# Designing a minibinder against an LprI-like domain

Picture a methionine on a helix, just beyond a loop with a pair of glycines. Around it lie valines and alanines, and off to one side, two glutamates. This is our site, on the lysozyme inhibitor LprI-like N-terminal domain-containing protein from Azospirillaceae.

Here is the target: MSGARKEPNMRCLSAMMLVILFGITPAYADDCENAVDQAAMNTCAAEAYAQADKQLNERYKEVMATLDPARQDALKQAQRDWIKYRDSHCKAEAAAVQGGTMYGAVLNACLAETTKDRVEKLK

And here is our starting design, a helical minibinder of 91 residues: MSKKGLKRAIKFIVQFIKQKAMQAAFEPGGSPEDALKEVKEAIEDFFSHLKEGTEKIEELKKKIKKVLKDEKLDPYQKMMKALKLFQEFIK

Every structure and every change in binding we discuss is a computed prediction, with nothing measured in the lab.

At the start, the binder's helix 1 runs from the target's E93 and E113, past M102 and M41, toward the loop around E33. Helix 2 and the turn after it follow the target's glycine loop, roughly A96 to T101. Each variant puts two mutations into the best design so far, so we can seldom say which is responsible.

## Around the target's M102 and its glutamates

We begin with A42->L and K51->Q. A42, in helix 2, only grazes target Q38. K51, in the following loop, makes a backbone-to-backbone hydrogen bond with target A96 and rests against A96 and Q98. The predicted effect on binding is strongly favorable, and this becomes the best design so far.

Q51 keeps the lysine's contacts, while L42 reaches target M102. The pose shifts, and the binder's A9 and F46 now meet M102 too. A snugger hydrophobic cluster around the methionine is a plausible reason, though the glutamine may contribute.

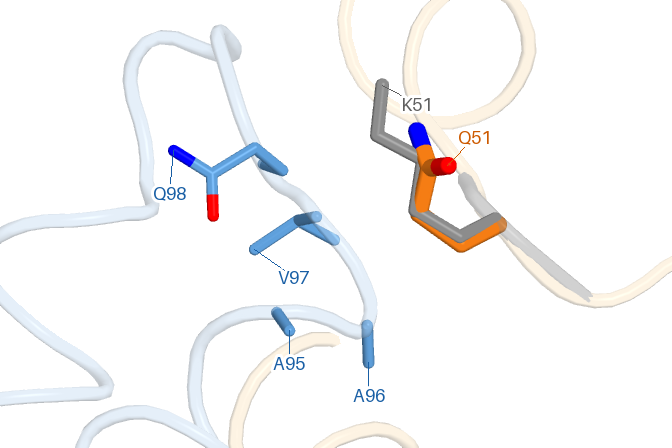
K51->Q by target A96 and Q98, with the old binder laid onto the new pose; in the close-ups, the old side chain is gray, the new one orange and the target blue. Dashes in these pictures mark polar contacts in a single prediction; the text counts only contacts that most of the models share.

Next come L6->I and Y76->L. L6, in helix 1, brushes target A96, and Y76, in helix 4, lies against target C12. Carrying these, the binder is expected to bind much as before, and we keep neither. I6 still brushes A96, while L76 has no lasting contact, which suggests the tyrosine's contribution is modest.

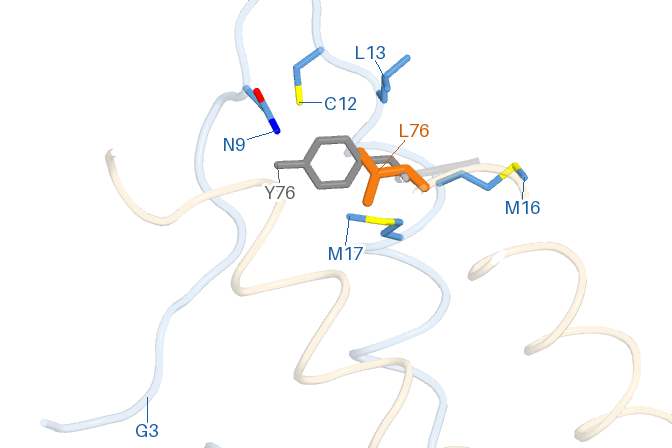
Y76->L near target C12, L13 and M16.

Now take R8->I with Q23->N, both in helix 1. R8 forms salt bridges with target E93 and E113 and lies along V106, A109 and C110. Q23 hydrogen-bonds to the backbone of target V36. When it comes to this pair, predicted binding gets worse.

Isoleucine keeps the nonpolar contacts but cannot pair with the glutamates, and the shorter asparagine loses its hydrogen bond. The pose shifts, and new hydrogen bonds near the binder's N-terminus apparently fail to compensate.

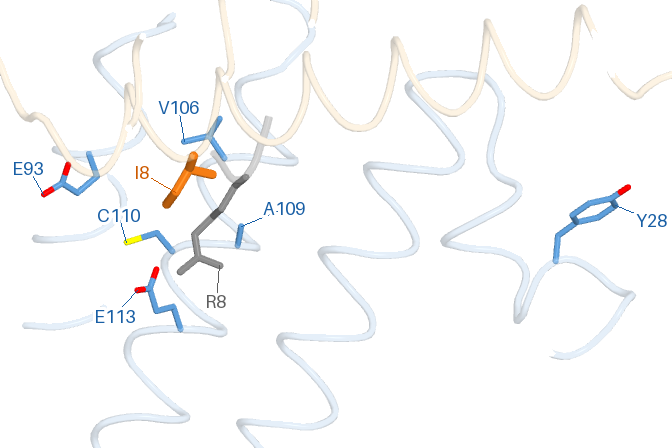
R8->I among target E93, E113, V106, A109 and C110.

Consider F46->H and D74->S. F46, in helix 2, sits against target V97 and M102, while D74 is a loop residue with no regular partner. Following these mutations, the modelled complex shows severely impaired binding. The binder cannot be placed reliably, so we have no new contacts to read. I suspect the polar histidine suits those greasy neighbors poorly.

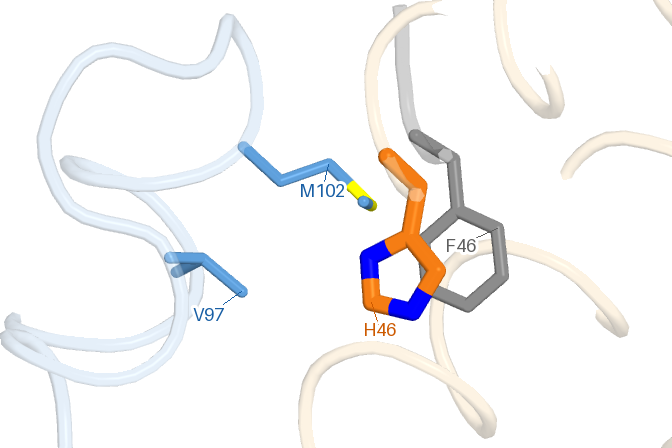
F46->H beside target V97 and M102.

Back in helix 1, we try G5->K and K11->F. G5 lies lightly against target E93, A96 and V106, and K11 runs along the target's P26, A27 and Y28. These substitutions sharply reduce predicted affinity, and again the position of the binder is uncertain. A lysine may not fit where the glycine approaches the target, or the rigid ring may be a poor stand-in for flexible K11.

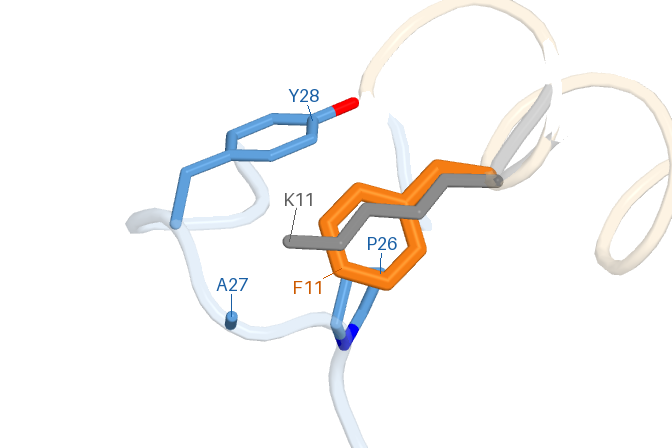
K11->F beside target P26, A27 and Y28.

Then we have S2->D and G5->A. S2, in the N-terminal loop, touches target E93, which the glycine also skims. This variant is predicted to show far weaker binding than the best design so far. D2 puts a negative charge close to E93, and A5 rests against that same glutamate. Repulsion is a likely cause, but crowding at position 5 would also fit both replacements of the glycine.

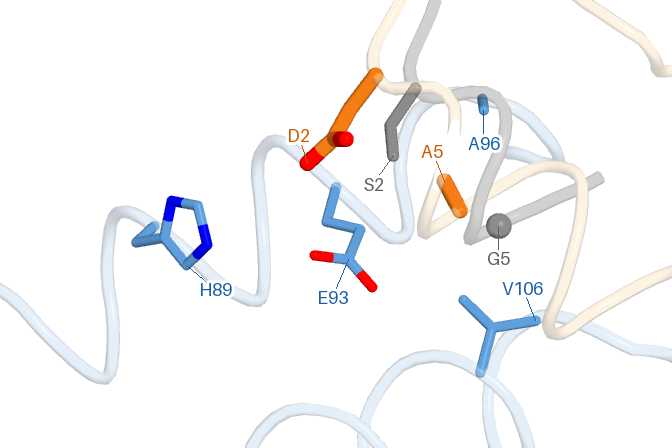
S2->D and G5->A near target E93, A96 and V106.

Our next pair is I13->R and L50->M. I13, in helix 1, contacts target M102, and L50, just after helix 2, grazes target A96 and V97. The computed effect on binding is highly detrimental, and no dependable arrangement of the complex emerges. Forcing a charged arginine into the hydrophobic cluster around M102 seems the likelier problem.

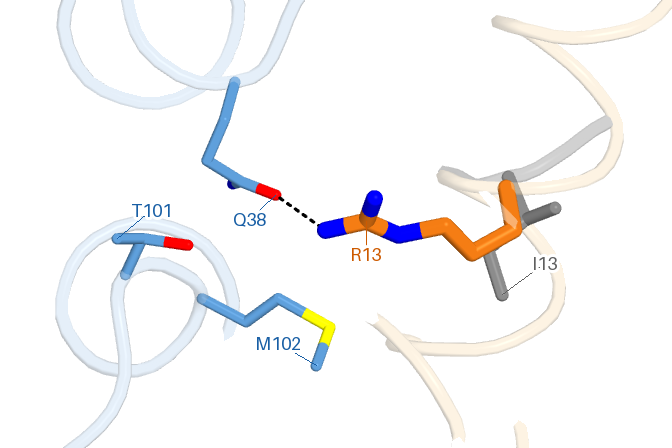
I13->R near target Q38, T101 and M102.

## The glycine loop and the binder's fourth helix

We turn to Q51->S and D74->V. Q51 holds the backbone hydrogen bond to target A96 and touches A96 and Q98, while D74 stays clear of the target. With these, the binder is expected to be weaker than the best design so far. The pose shifts, and serine keeps the backbone bond but loses Q98, which both lysine and glutamine reach. Length may therefore matter here, though V74, still without a partner, could affect its own loop.

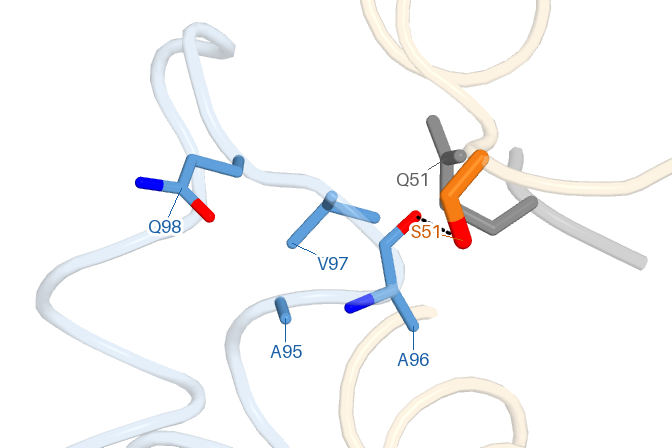
Q51->S beside target A96 and Q98.

What about L42->V and M80->S? L42 contacts target M102, and M80, in helix 4, leans on target I20. Here, predicted binding gets worse. V42 falls short of M102 and only brushes Q38, just as alanine did. S80 hydrogen-bonds to the backbone of target L21 and touches F22 in a shifted pose. This supports the idea that position 42 needs leucine's reach, without isolating it.

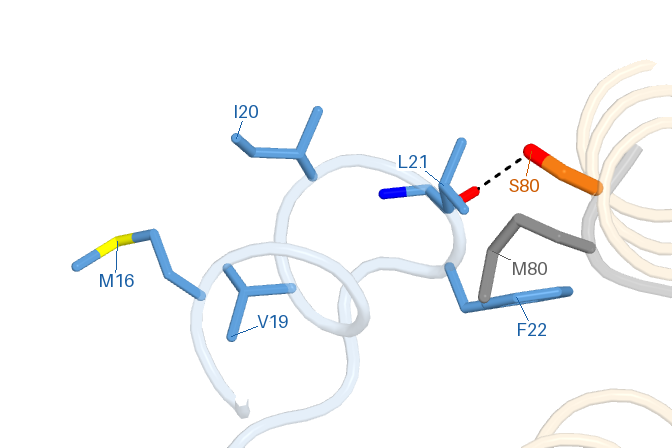
M80->S near target I20, L21 and F22.

Now we make H49->T and Q77->Y. H49, in helix 2, lies over target G99 and G100 and hydrogen-bonds to the backbone of G99. Q77, in helix 4, has no consistent contact. After these mutations, the complex shows greatly impaired binding in the prediction.

T49 touches target V97 and G100 but lacks the hydrogen bond, Y77 finds no partner, and the pose shifts. Glycines leave their backbone exposed, and histidine is probably better shaped to reach it.

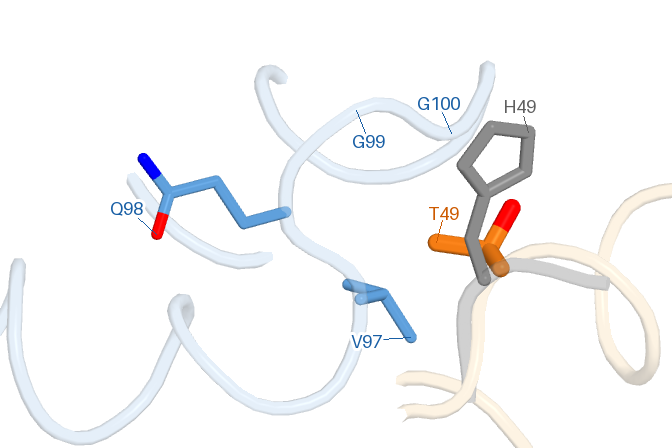
H49->T along target V97, Q98, G99 and G100.

## Helix 1, the N-terminus and their surroundings

Take R8->T with K11->G. Recall that R8 bridges target E93 and E113, and K11 follows target P26 through Y28. These substitutions are expected to reduce affinity. T8 keeps only V106, G11 just skims P26, and the binder's F12 slips off target Q38 and M102. Both replacements of R8 forfeit the salt bridges, a likely shared cause, though glycine may also loosen the helix.

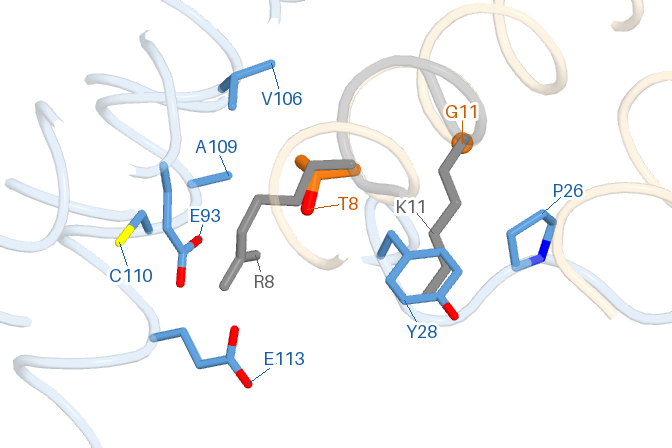
R8->T and K11->G with target E93, E113, V106, P26 and Y28.

Next are Q15->K and Q77->L. Q15 touches target Y28, E33 and M41 and hydrogen-bonds to the backbone of C32, while Q77 has no partner. This variant is predicted to bind on par with the best design so far, and we leave it behind. Although the pose shifts, K15 preserves the hydrogen bond and the M41 contact, so another long donor seems adequate. L77 stays out of contact.

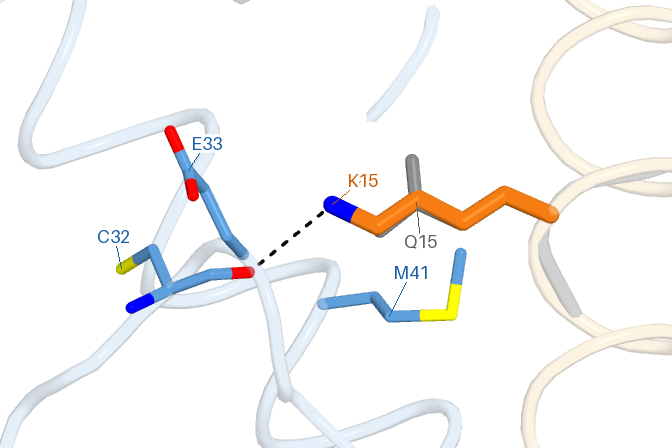
Q15->K by target C32, E33 and M41, with the old binder laid onto the new pose.

At the N-terminus, we try S2->I and K3->P. S2 rests against target E93, and K3 has no stable contact. The predicted effect on binding is favorable, and we carry both forward in a new best design so far.

Neither new residue holds on to the target, so local contacts do not explain the gain. Elsewhere, in helix 4, M80 meets target L18 and F22, and Q87 hydrogen-bonds to target T25. Proline often suits the start of a helix, but that explanation is conjecture.

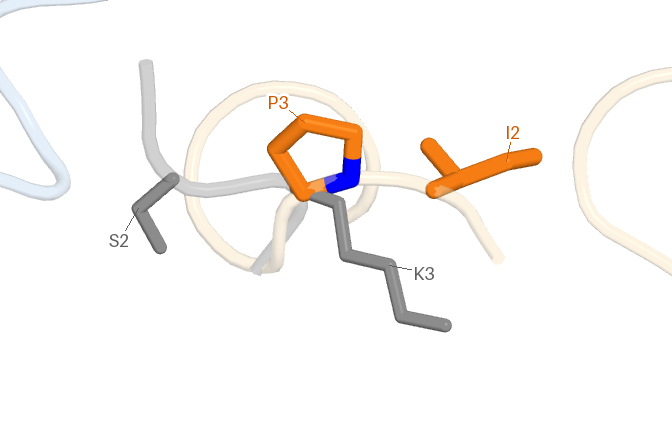
S2->I and K3->P, with the old binder laid onto the new pose and no target residue near enough to draw.

On that background come K4->E and E38->D. The binder's K4 lies against target E93, and its E38, in helix 2, has no regular contact. Carrying these, the binder is modelled as much weaker. E4 still touches E93, now acid against acid, and the binder's K11 loses target P26 through Y28. D38 stays out of contact, so charge mismatch is the natural suspect.

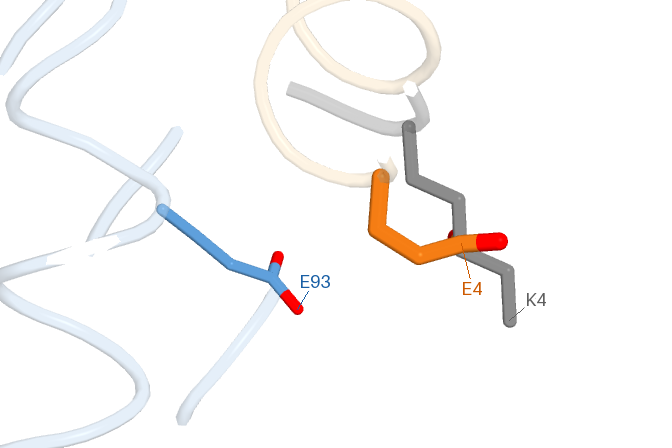
K4->E beside target E93.

Now K4->E appears with Q19->G. Again the lysine starts against target E93, while Q19 rests on target V36. For this combination, predicted binding gets worse. E4 remains beside E93, G19 hardly reaches V36, and K11 loses target P26 and A27. Both variants with E4 decline, which strengthens the case against an acid there. The contacts do not tell us why this decline is smaller.

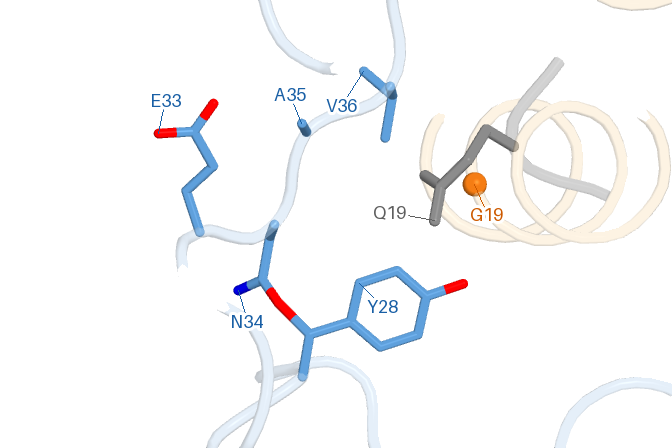
Q19->G near target N34, A35 and V36.

Consider F12->L and K69->N. F12 nestles among target Y28, Q38, M41, M102 and A105, whereas K69, in helix 3, makes no lasting contact. Following these mutations, the modelled complex shows heavily impaired binding. Leucine keeps M41, M102 and A105 and adds V106, but loses Y28 and Q38. With N69 also out of contact, I infer that this hollow prefers the breadth of an aromatic ring.

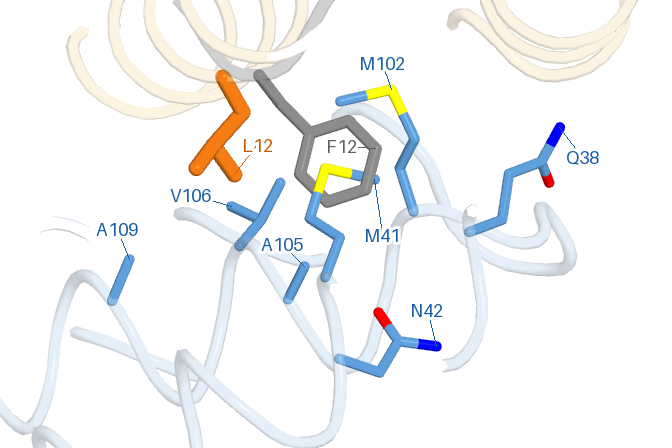
F12->L among target Q38, M41, M102, A105 and V106.

Then come K20->A and S48->K. K20, in helix 1, only brushes target D37, and S48, in helix 2, has no steady partner. These substitutions lower the computed affinity. A20 grazes target V36, K48 finds nothing, and the binder's A9 and K11 lose contacts. The cause is unclear, although a loose attraction between K20 and D37 may have helped.

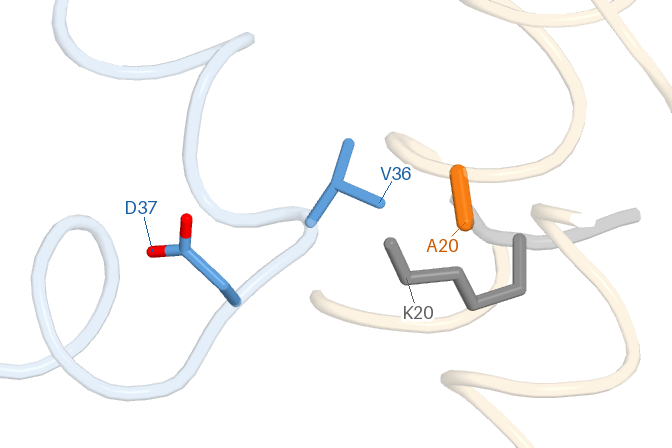
K20->A near target V36 and D37.

We also have A9->L and H49->G. A9 contacts target M102, and H49 covers target G99 and G100, with its hydrogen bond to G99. This variant is expected to bind far more weakly than the best design so far, and the prediction cannot settle on a placement. Leucine may overfill the space beside M102, while glycine, like threonine, cannot supply histidine's reach. Either could suffice.

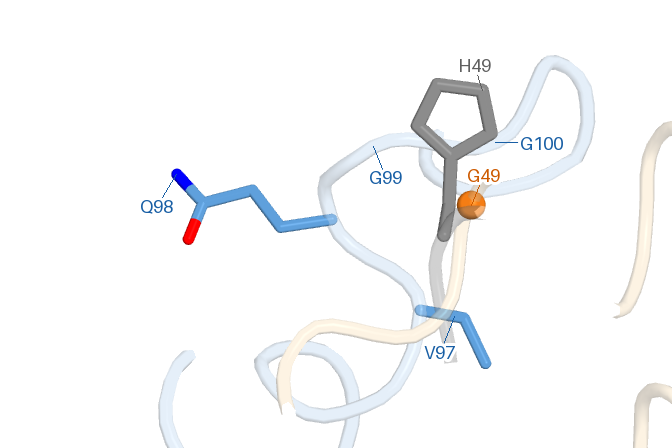
H49->G along target V97, Q98, G99 and G100.

## The interface as a whole

Our best design overall carries S2->I, K3->P, A42->L and K51->Q. It is predicted to bind far better than the start, and its interface is modelled with confidence.

Here is its sequence: MIPKGLKRAIKFIVQFIKQKAMQAAFEPGGSPEDALKEVKELIEDFFSHLQEGTEKIEELKKKIKKVLKDEKLDPYQKMMKALKLFQEFIK

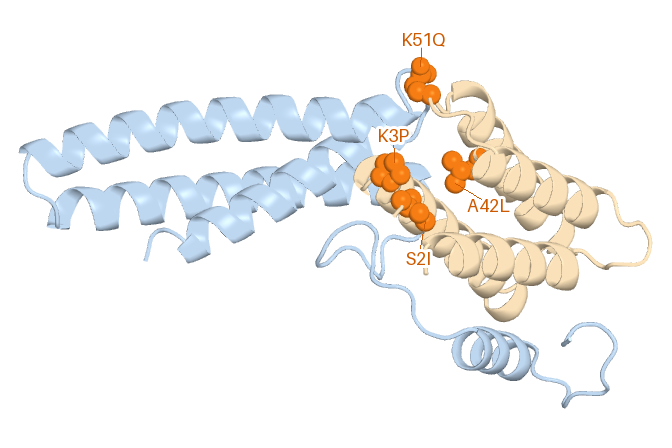
The final complex, with the target pale blue, the binder pale orange and the side chains that differ from the start as orange spheres.

So what does this target want? Remembering that our mutations come in pairs, the predictions favor a closely fitted hydrophobic cluster around target M102. On the binder, that means phenylalanines at 12 and 46, isoleucine at 13, a small alanine at 9 and a leucine long enough to reach from 42.

Facing target E93 and E113, they favor arginine at 8 and lysine at 4, with glycine at 5. Along the target's glycine loop, they favor histidine at 49 and a long side chain such as glutamine at 51, whose backbone bonds to target A96. Lysine at 11 suits the target's P26 to Y28 stretch, position 15 accepts glutamine or lysine, and the N-terminus does well with isoleucine and proline.

The things to avoid, on these predictions, are acids near target E93, polar or charged groups in the M102 cluster, added bulk at binder positions 5 and 9, and shortened side chains where the binder must reach the target's backbone.